# Nanobody variants against ribose-5-phosphate isomerase A

The target is ribose-5-phosphate isomerase A from Bacillaceae: MDRQNEKALVGEAAATQFVKDGMTIGLGTGSTAYYVIKKMGEMIKAGMTLKGVATSKATEKLAIECGIQLIDINEVEELDLAIDGADEIDANFYATKGGGGALLREKIIANAAKTFIVVADGSKKVQSLGKFPLPIEVVPFGYKQTERAIRKFGCKTEIREKDGEIFVTDNGNYIVDCSFSSIQNPTQLQQDLNNIVGVVENGLFIDMVDVLISIKEHKEISVEYVQN

The starting nanobody, numbered sequentially along its chain: EVQLVESGGGLVKPGGSLRLSCAASGRTSSRLAMAWFRQAPGKEREFVSAIRHGGYTYYADSVKGRFTISRDNAKNSLYLQMNSLRAEDTAVYYCAAARLVPSVDDLSDYTRWGQGTLVTVSS

Folding the sequences together gives this model.
Amino acid sequence: MDRQNEKALVGEAAATQFVKDGMTIGLGTGSTAYYVIKKMGEMIKAGMTLKGVATSKATEKLAIECGIQLIDINEVEELDLAIDGADEIDANFYATKGGGGALLREKIIANAAKTFIVVADGSKKVQSLGKFPLPIEVVPFGYKQTERAIRKFGCKTEIREKDGEIFVTDNGNYIVDCSFSSIQNPTQLQQDLNNIVGVVENGLFIDMVDVLISIKEHKEISVEYVQN
Amino acid sequence: EVQLVESGGGLVKPGGSLRLSCAASGRTSSRLAMAWFRQAPGKEREFVSAIRHGGYTYYADSVKGRFTISRDNAKNSLYLQMNSLRAEDTAVYYCAAARLVPSVDDLSDYTRWGQGTLVTVSS
């Protein structure tokens, strides 16, 4: 089964198994979250009443195309679920996110949800975090100073670009992509990076993932719950 | 992993107040949902109140306006302030916790329980 089929399987399983009538749901960004949103659209056509909060402008557009009613996150107290992909996820349910540039809204929405579900094809499960460059969202003012401060953690940094220009997030910020040789203590690194002046947020999602929906060997769906 | 110990129960007259505490130890998390349940003699254990990680609170209809749940993550403690106590509030009060709690009032969703503290409301 190719990776596209795996994304469809995990995304559709998340929708069918966890999305219930009347829920307000955080809608993830990326190729796997796409299948969650498409399936929710089908469920709405079949009679389900659902509302969504989008993690990005790209997700907002997709949700509208699928007939999902969008609401302002400032007008809700809690979300019932958030369902999103990840760039890496380890056995402790620690995740790296932000490859698509949406990490800040993704983290805000995941934190506001009663339950945060990650959908992941087999390529995303890792023994330790760090093979995928860690995205860090930074304010544009003084970004080279901020980048130099980030490099003191022993990583190689690169400012994200799109079409020859600096990539700008939906929040008007930049992304510094950080290549570590190994992330030994993801919890400490997450806290330390957020203490750098000019950093808004980073892509380490620590103690946030409640459910992992992934593919076992031989293409079987796995649903795993965080251990207490 | 997490251990829960209740305290603060006792004898109180109708209309009085009491504050229950639940100390959590071991592997705690700010994402734990925590709750109070109670069991009166001869009755099934019933939901009283819960608090989720976002700080959102939930109350059984019978206690709304009289009881206040709160938590202190720095002290790993859960509290239940009980005001305007009535005879029907007499019960053993249990602290409960779990990471994944789809329905806050479903006692089967809670994986950790304390031993309980007795509250008696009597003239």

Every structure here is a prediction, and every gain, loss or tie is estimated by computation rather than measured.

## CDR3 and CDR1 near the target's C-terminal region

The first variant, L100I in CDR3, ranks better than the start and becomes the reference. The starting design has no reliable placement on the target, whereas this one settles with I100 against target D210 and Y225. The two side chains are equal in size, so the stiffer, β-branched shape of isoleucine may be what helps.

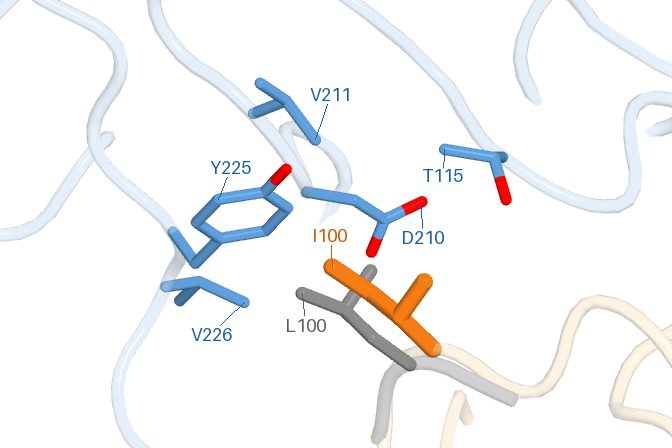
L100I beside target D210 and Y225, with the old side chain gray, the new one orange and target residues blue. Only one of the repeated predictions is pictured each time, with dashes for its possible hydrogen bonds; a bond that most other predictions lack is treated as absent in the text.

S29N, in CDR1, ranks far worse. S29 hydrogen-bonds to target D207, and with asparagine the model no longer places the nanobody with confidence. Asparagine can also donate a hydrogen bond, so its extra length is the likelier problem.

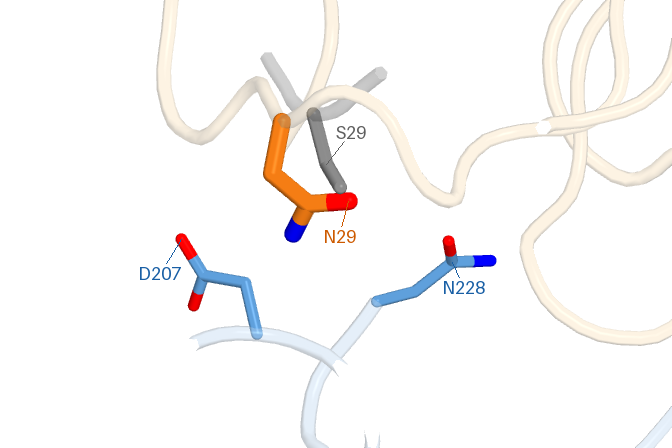
S29N near target D207 and N228.

## The acidic loops around target E78 and D210

R52S, in CDR2, underperforms badly in silico. R52 forms a salt bridge with target E78 and lies against target K114, despite their like charges. Serine offers neither the charge nor the reach, which may be why the pose becomes uncertain.

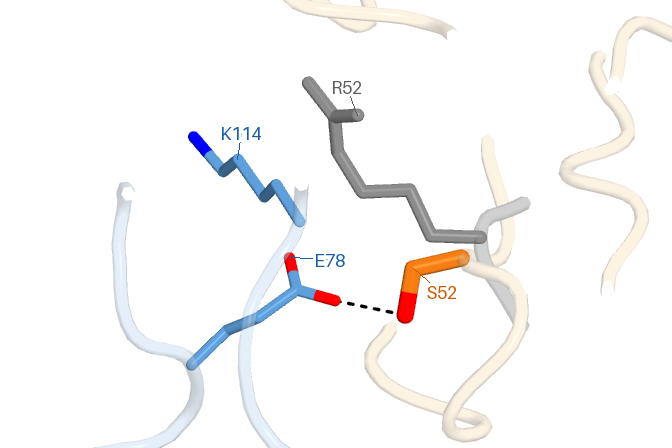
R52S near target E78 and K114.

Y58M in CDR2 together with R99T in CDR3 is computed to be strongly unfavorable. In the reference, Y58 hydrogen-bonds to target E78. R99 makes salt bridges with target D207 and D210, bonds to the V209 backbone and rests on D210 and V226. The variant has no dependable pose, and this pair alone cannot tell us which change is responsible.

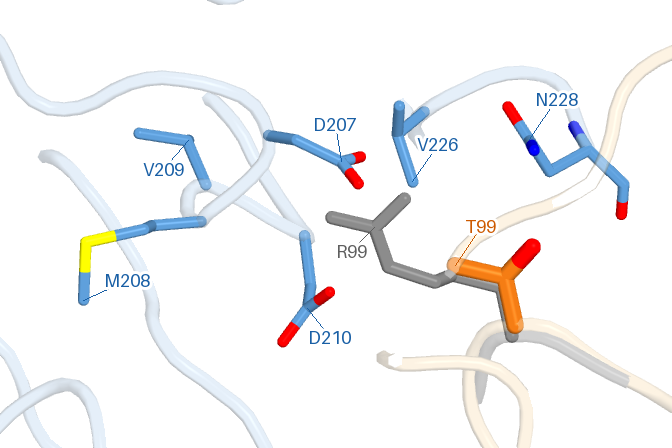
R99T laid onto the reference pose, near target D207, V209, D210 and V226.

Y58M alone ranks about level with the reference and is not carried forward. Methionine makes no lasting target contact, so the bond to target E78 goes, as does one from binder Y56 to the target E77 backbone. Both appear dispensable, which points to R99T as the main cause of the previous drop.

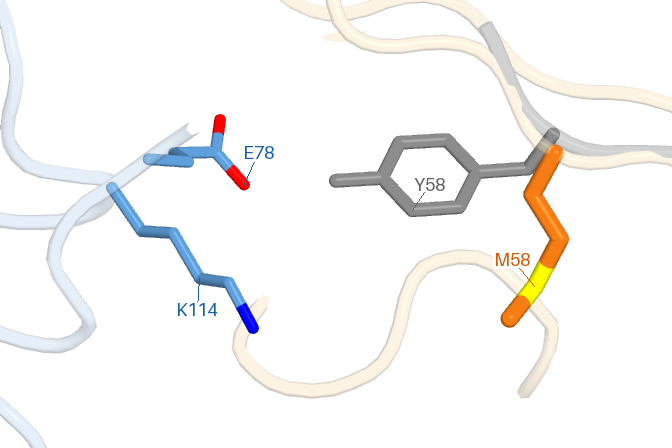
Y58M near target E78 and K114.

With R31G in CDR1, the nanobody is far less likely to bind, by the model. R31 pairs with target D210, lies against target M208 and hydrogen-bonds to its backbone. Glycine removes the whole side chain and may also loosen the loop, and no convincing pose remains.

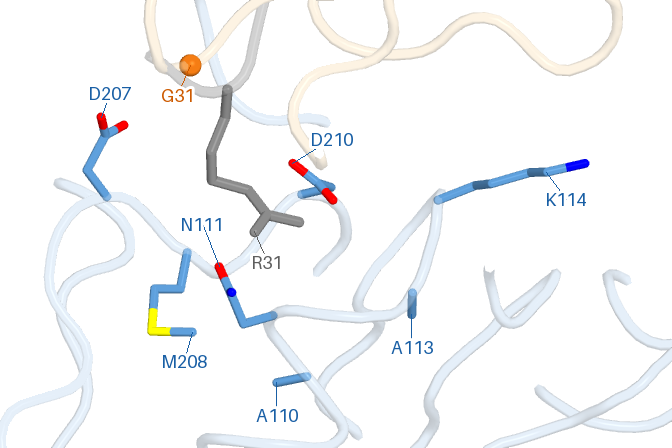
R31G laid onto the reference pose, near target M208 and D210.

Combining R27L in CDR1 with Y58E ranks far worse. R27 bonds to target N228 through its own backbone, which leucine could in principle still do, while glutamate at 58 would put a negative charge beside target E78. Repulsion is a plausible reason the pose is lost, but the two changes are not separated.

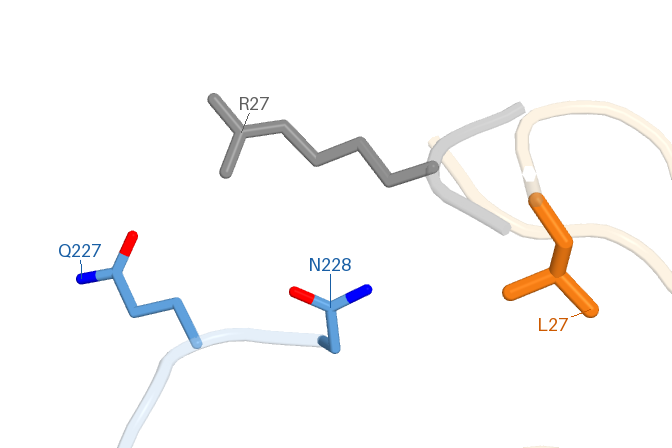
R27L laid onto the reference pose, near target Q227 and N228.

The charge reversal R52E is also computed to be highly unfavorable. Glutamate might have paired with target K114, but it gives up the salt bridge to target E78, and the model finds no settled pose. Taken with R52S, this suggests that reaching E78 matters more than relieving the like charge near K114.

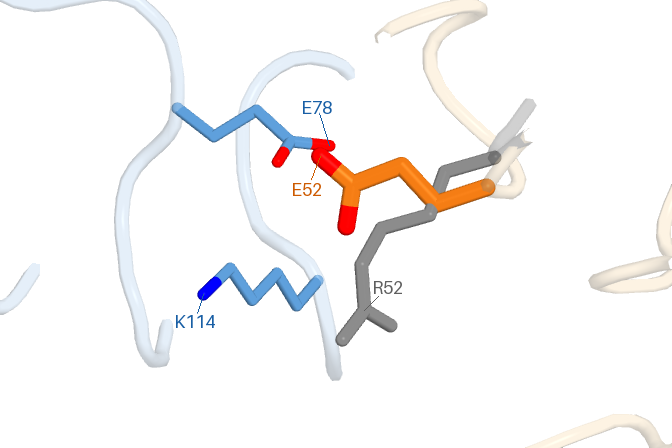
R52E laid onto the reference pose, near target E78 and K114.

## The helix end at target N111 to A113

R27N with the CDR2 change H53T underperforms by a wide margin in silico. R27 has its backbone bond to target N228, while H53 bonds to the backbone of target N111 and A113, where a helix ends, and leans on K114. The variant cannot be placed reliably. Threonine is probably too short to replace the histidine ring, though a cost from R27N cannot be excluded.

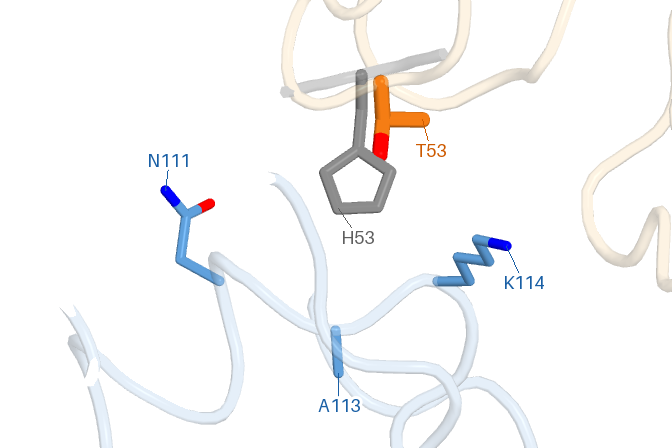
H53T laid onto the reference pose, near target N111, A113 and K114.

S30A in CDR1 with G54T in CDR2 ranks far better, and both join I100 in the reference. Position 30 only grazes target D207, before and after. G54 has no steady contact, but T54 hydrogen-bonds to target E78 and fits against E78 and A112. Binder R31 also gains bonds to the backbone of target A110 and A113, and packing against D210. The contacts suggest that threonine fills unused space and helps seat the loops, but neither change is tested alone.

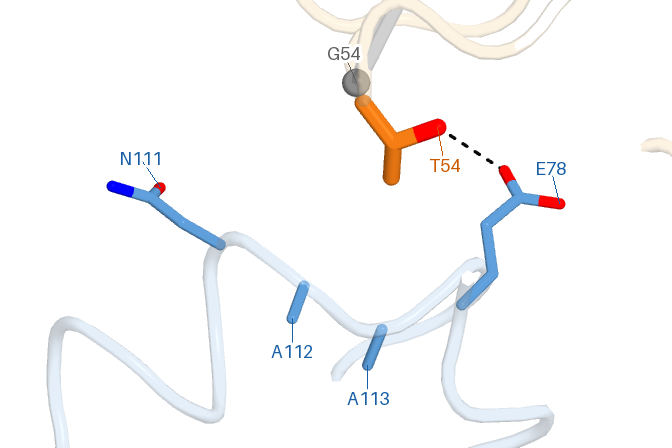
G54T near target E78, N111, A112 and A113.

## The flanks at target Y225 and E77

T28R in CDR1 plus R99Y makes binding much less likely, by the model. T28 merely brushes target N228, whereas R99 now hydrogen-bonds to it while keeping its salt bridges to target D207 and D210. The variant has no trustworthy pose. Losing the positive charge between two aspartates is the likelier cause, in line with the R99T variant, although T28R may contribute.

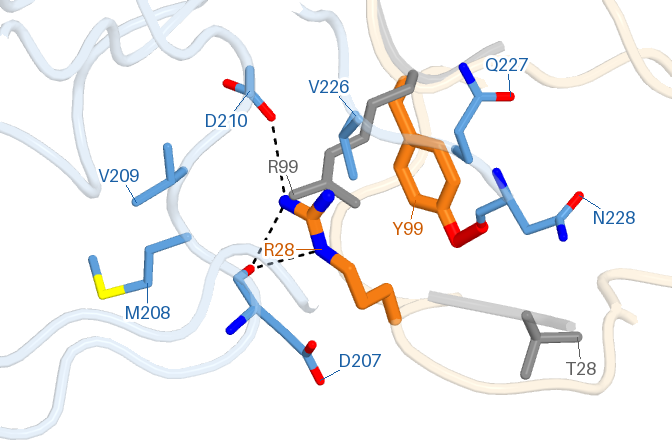
R99Y and T28R near target D207, D210, V226 and N228.

Y56V in CDR2 with the reversion I100L ranks about the same, so the reference stands. Valine sits against target E77 and E78 as tyrosine does, and leucine keeps the packing on target D210 and Y225. Binder R99 loses its bond to target N228. The changes could each be neutral, or they could cancel.

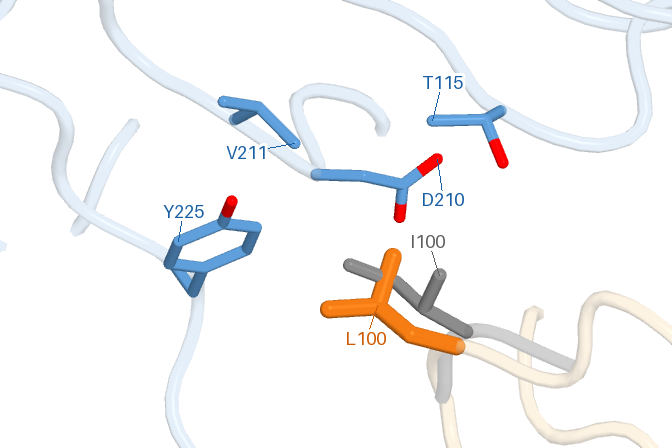
I100L near target T115, D210, V211 and Y225.

H53W with Y56H is computed to be strongly unfavorable. The reference has H53 bonded to the backbone of target N111 and A113, and Y56 against target E77 and E78, while the variant has no well-defined pose. Tryptophan may be too bulky for the helix end and cannot reproduce histidine's bonding geometry, but the share due to Y56H is unknown.

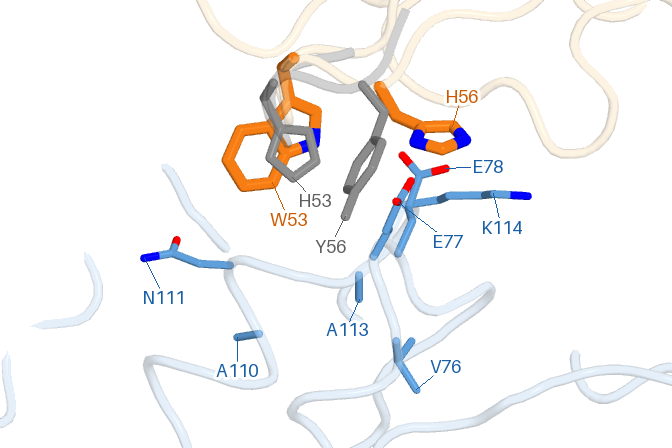
H53W and Y56H near target E77, E78, N111, A113 and K114.

I100H underperforms the reference in silico. Histidine still touches target Y225 but trades D210 for T115, and binder R99 again loses its bond to target N228. A flat, polar ring seems to fit here less well than a compact aliphatic group.

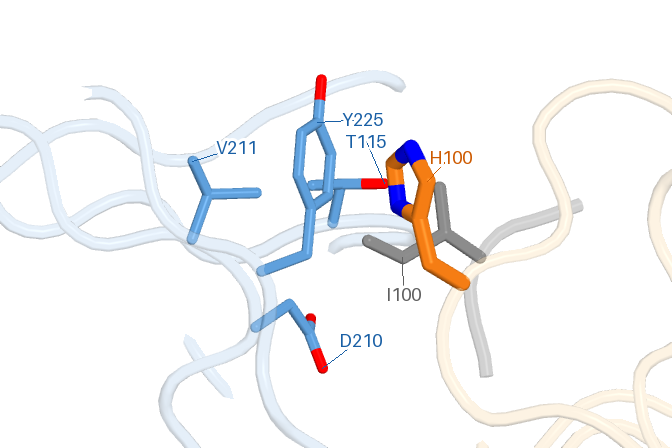
I100H near target T115, D210 and Y225.

Y56V on its own ranks better and is carried into the reference. Both side chains lie against target E77 and E78, so the contacts do not explain the gain. This variant differs from the earlier Y56V and I100L pair only at position 100, which suggests that leucine offset the benefit of valine there.

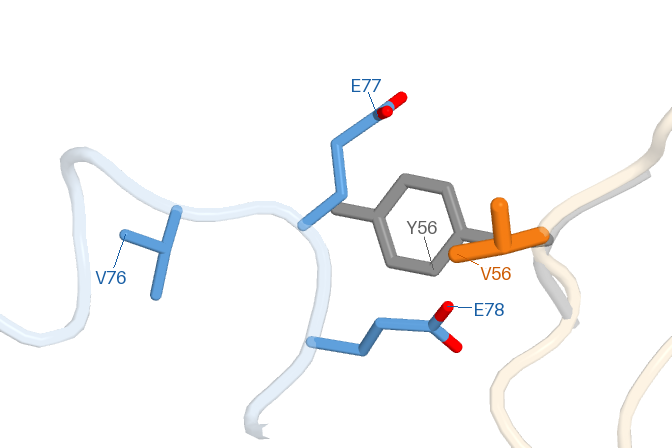
Y56V near target V76, E77 and E78.

## Between the target's helix end and D210

R31V ranks far worse. In the reference, R31 spans two parts of the target, bonding to the backbone of A110, A113 and M208, packing against M208 and D210, and forming a salt bridge with D210. With valine, as with glycine, the model loses confidence in the pose, probably because neither has arginine's length, charge or side-chain donors.

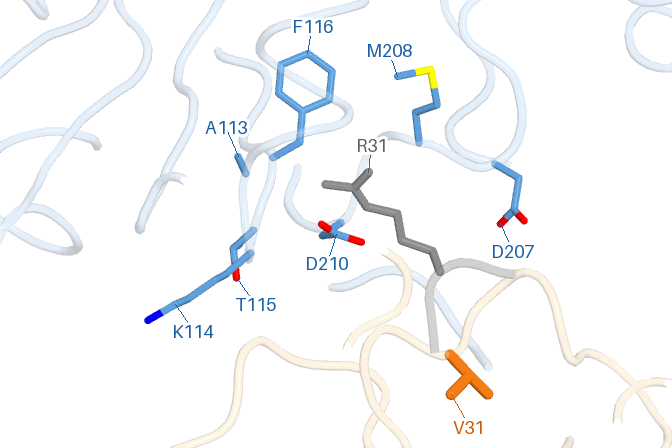
R31V laid onto the reference pose, near target A113, M208 and D210.

## The interface as a whole

The best design carries S30A, G54T, Y56V and L100I. It ranks far better than the start, and its interface is predicted with confidence.

Its sequence is: EVQLVESGGGLVKPGGSLRLSCAASGRTSARLAMAWFRQAPGKEREFVSAIRHTGVTYYADSVKGRFTISRDNAKNSLYLQMNSLRAEDTAVYYCAAARIVPSVDDLSDYTRWGQGTLVTVSS

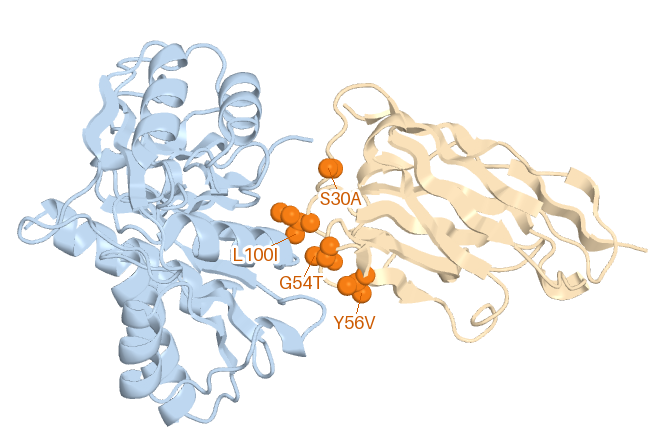
The final complex, with the target pale blue, the binder pale orange and the side chains that differ from the start as orange spheres.

The predictions favor a binder that meets this target's acidic loops with arginines: R31 at target D210, R52 at target E78, and R99 at target D207 and D210. Single changes support the first two, while the case for R99 rests on paired changes. They also favor hydrogen bonds to the target backbone at the helix end, supplied by binder R31 and H53, although H53 is never changed alone.

Around these anchors, compact side chains do well on the binder: serine at 29 to bond with target D207, valine at 56 against target E77 and E78, and isoleucine at 100 against target D210 and Y225. Threonine at 54, which reaches target E78 and A112, is favored together with alanine at 30. Binder Y58 can give way to methionine at little predicted cost.

The predictions argue against shortening the three anchoring arginines or reversing the charge at 52, and against asparagine at 29 or leucine or histidine at 100. Replacing binder R27 or H53, or putting an acid at 58, also looks risky, though that evidence comes only from combined changes.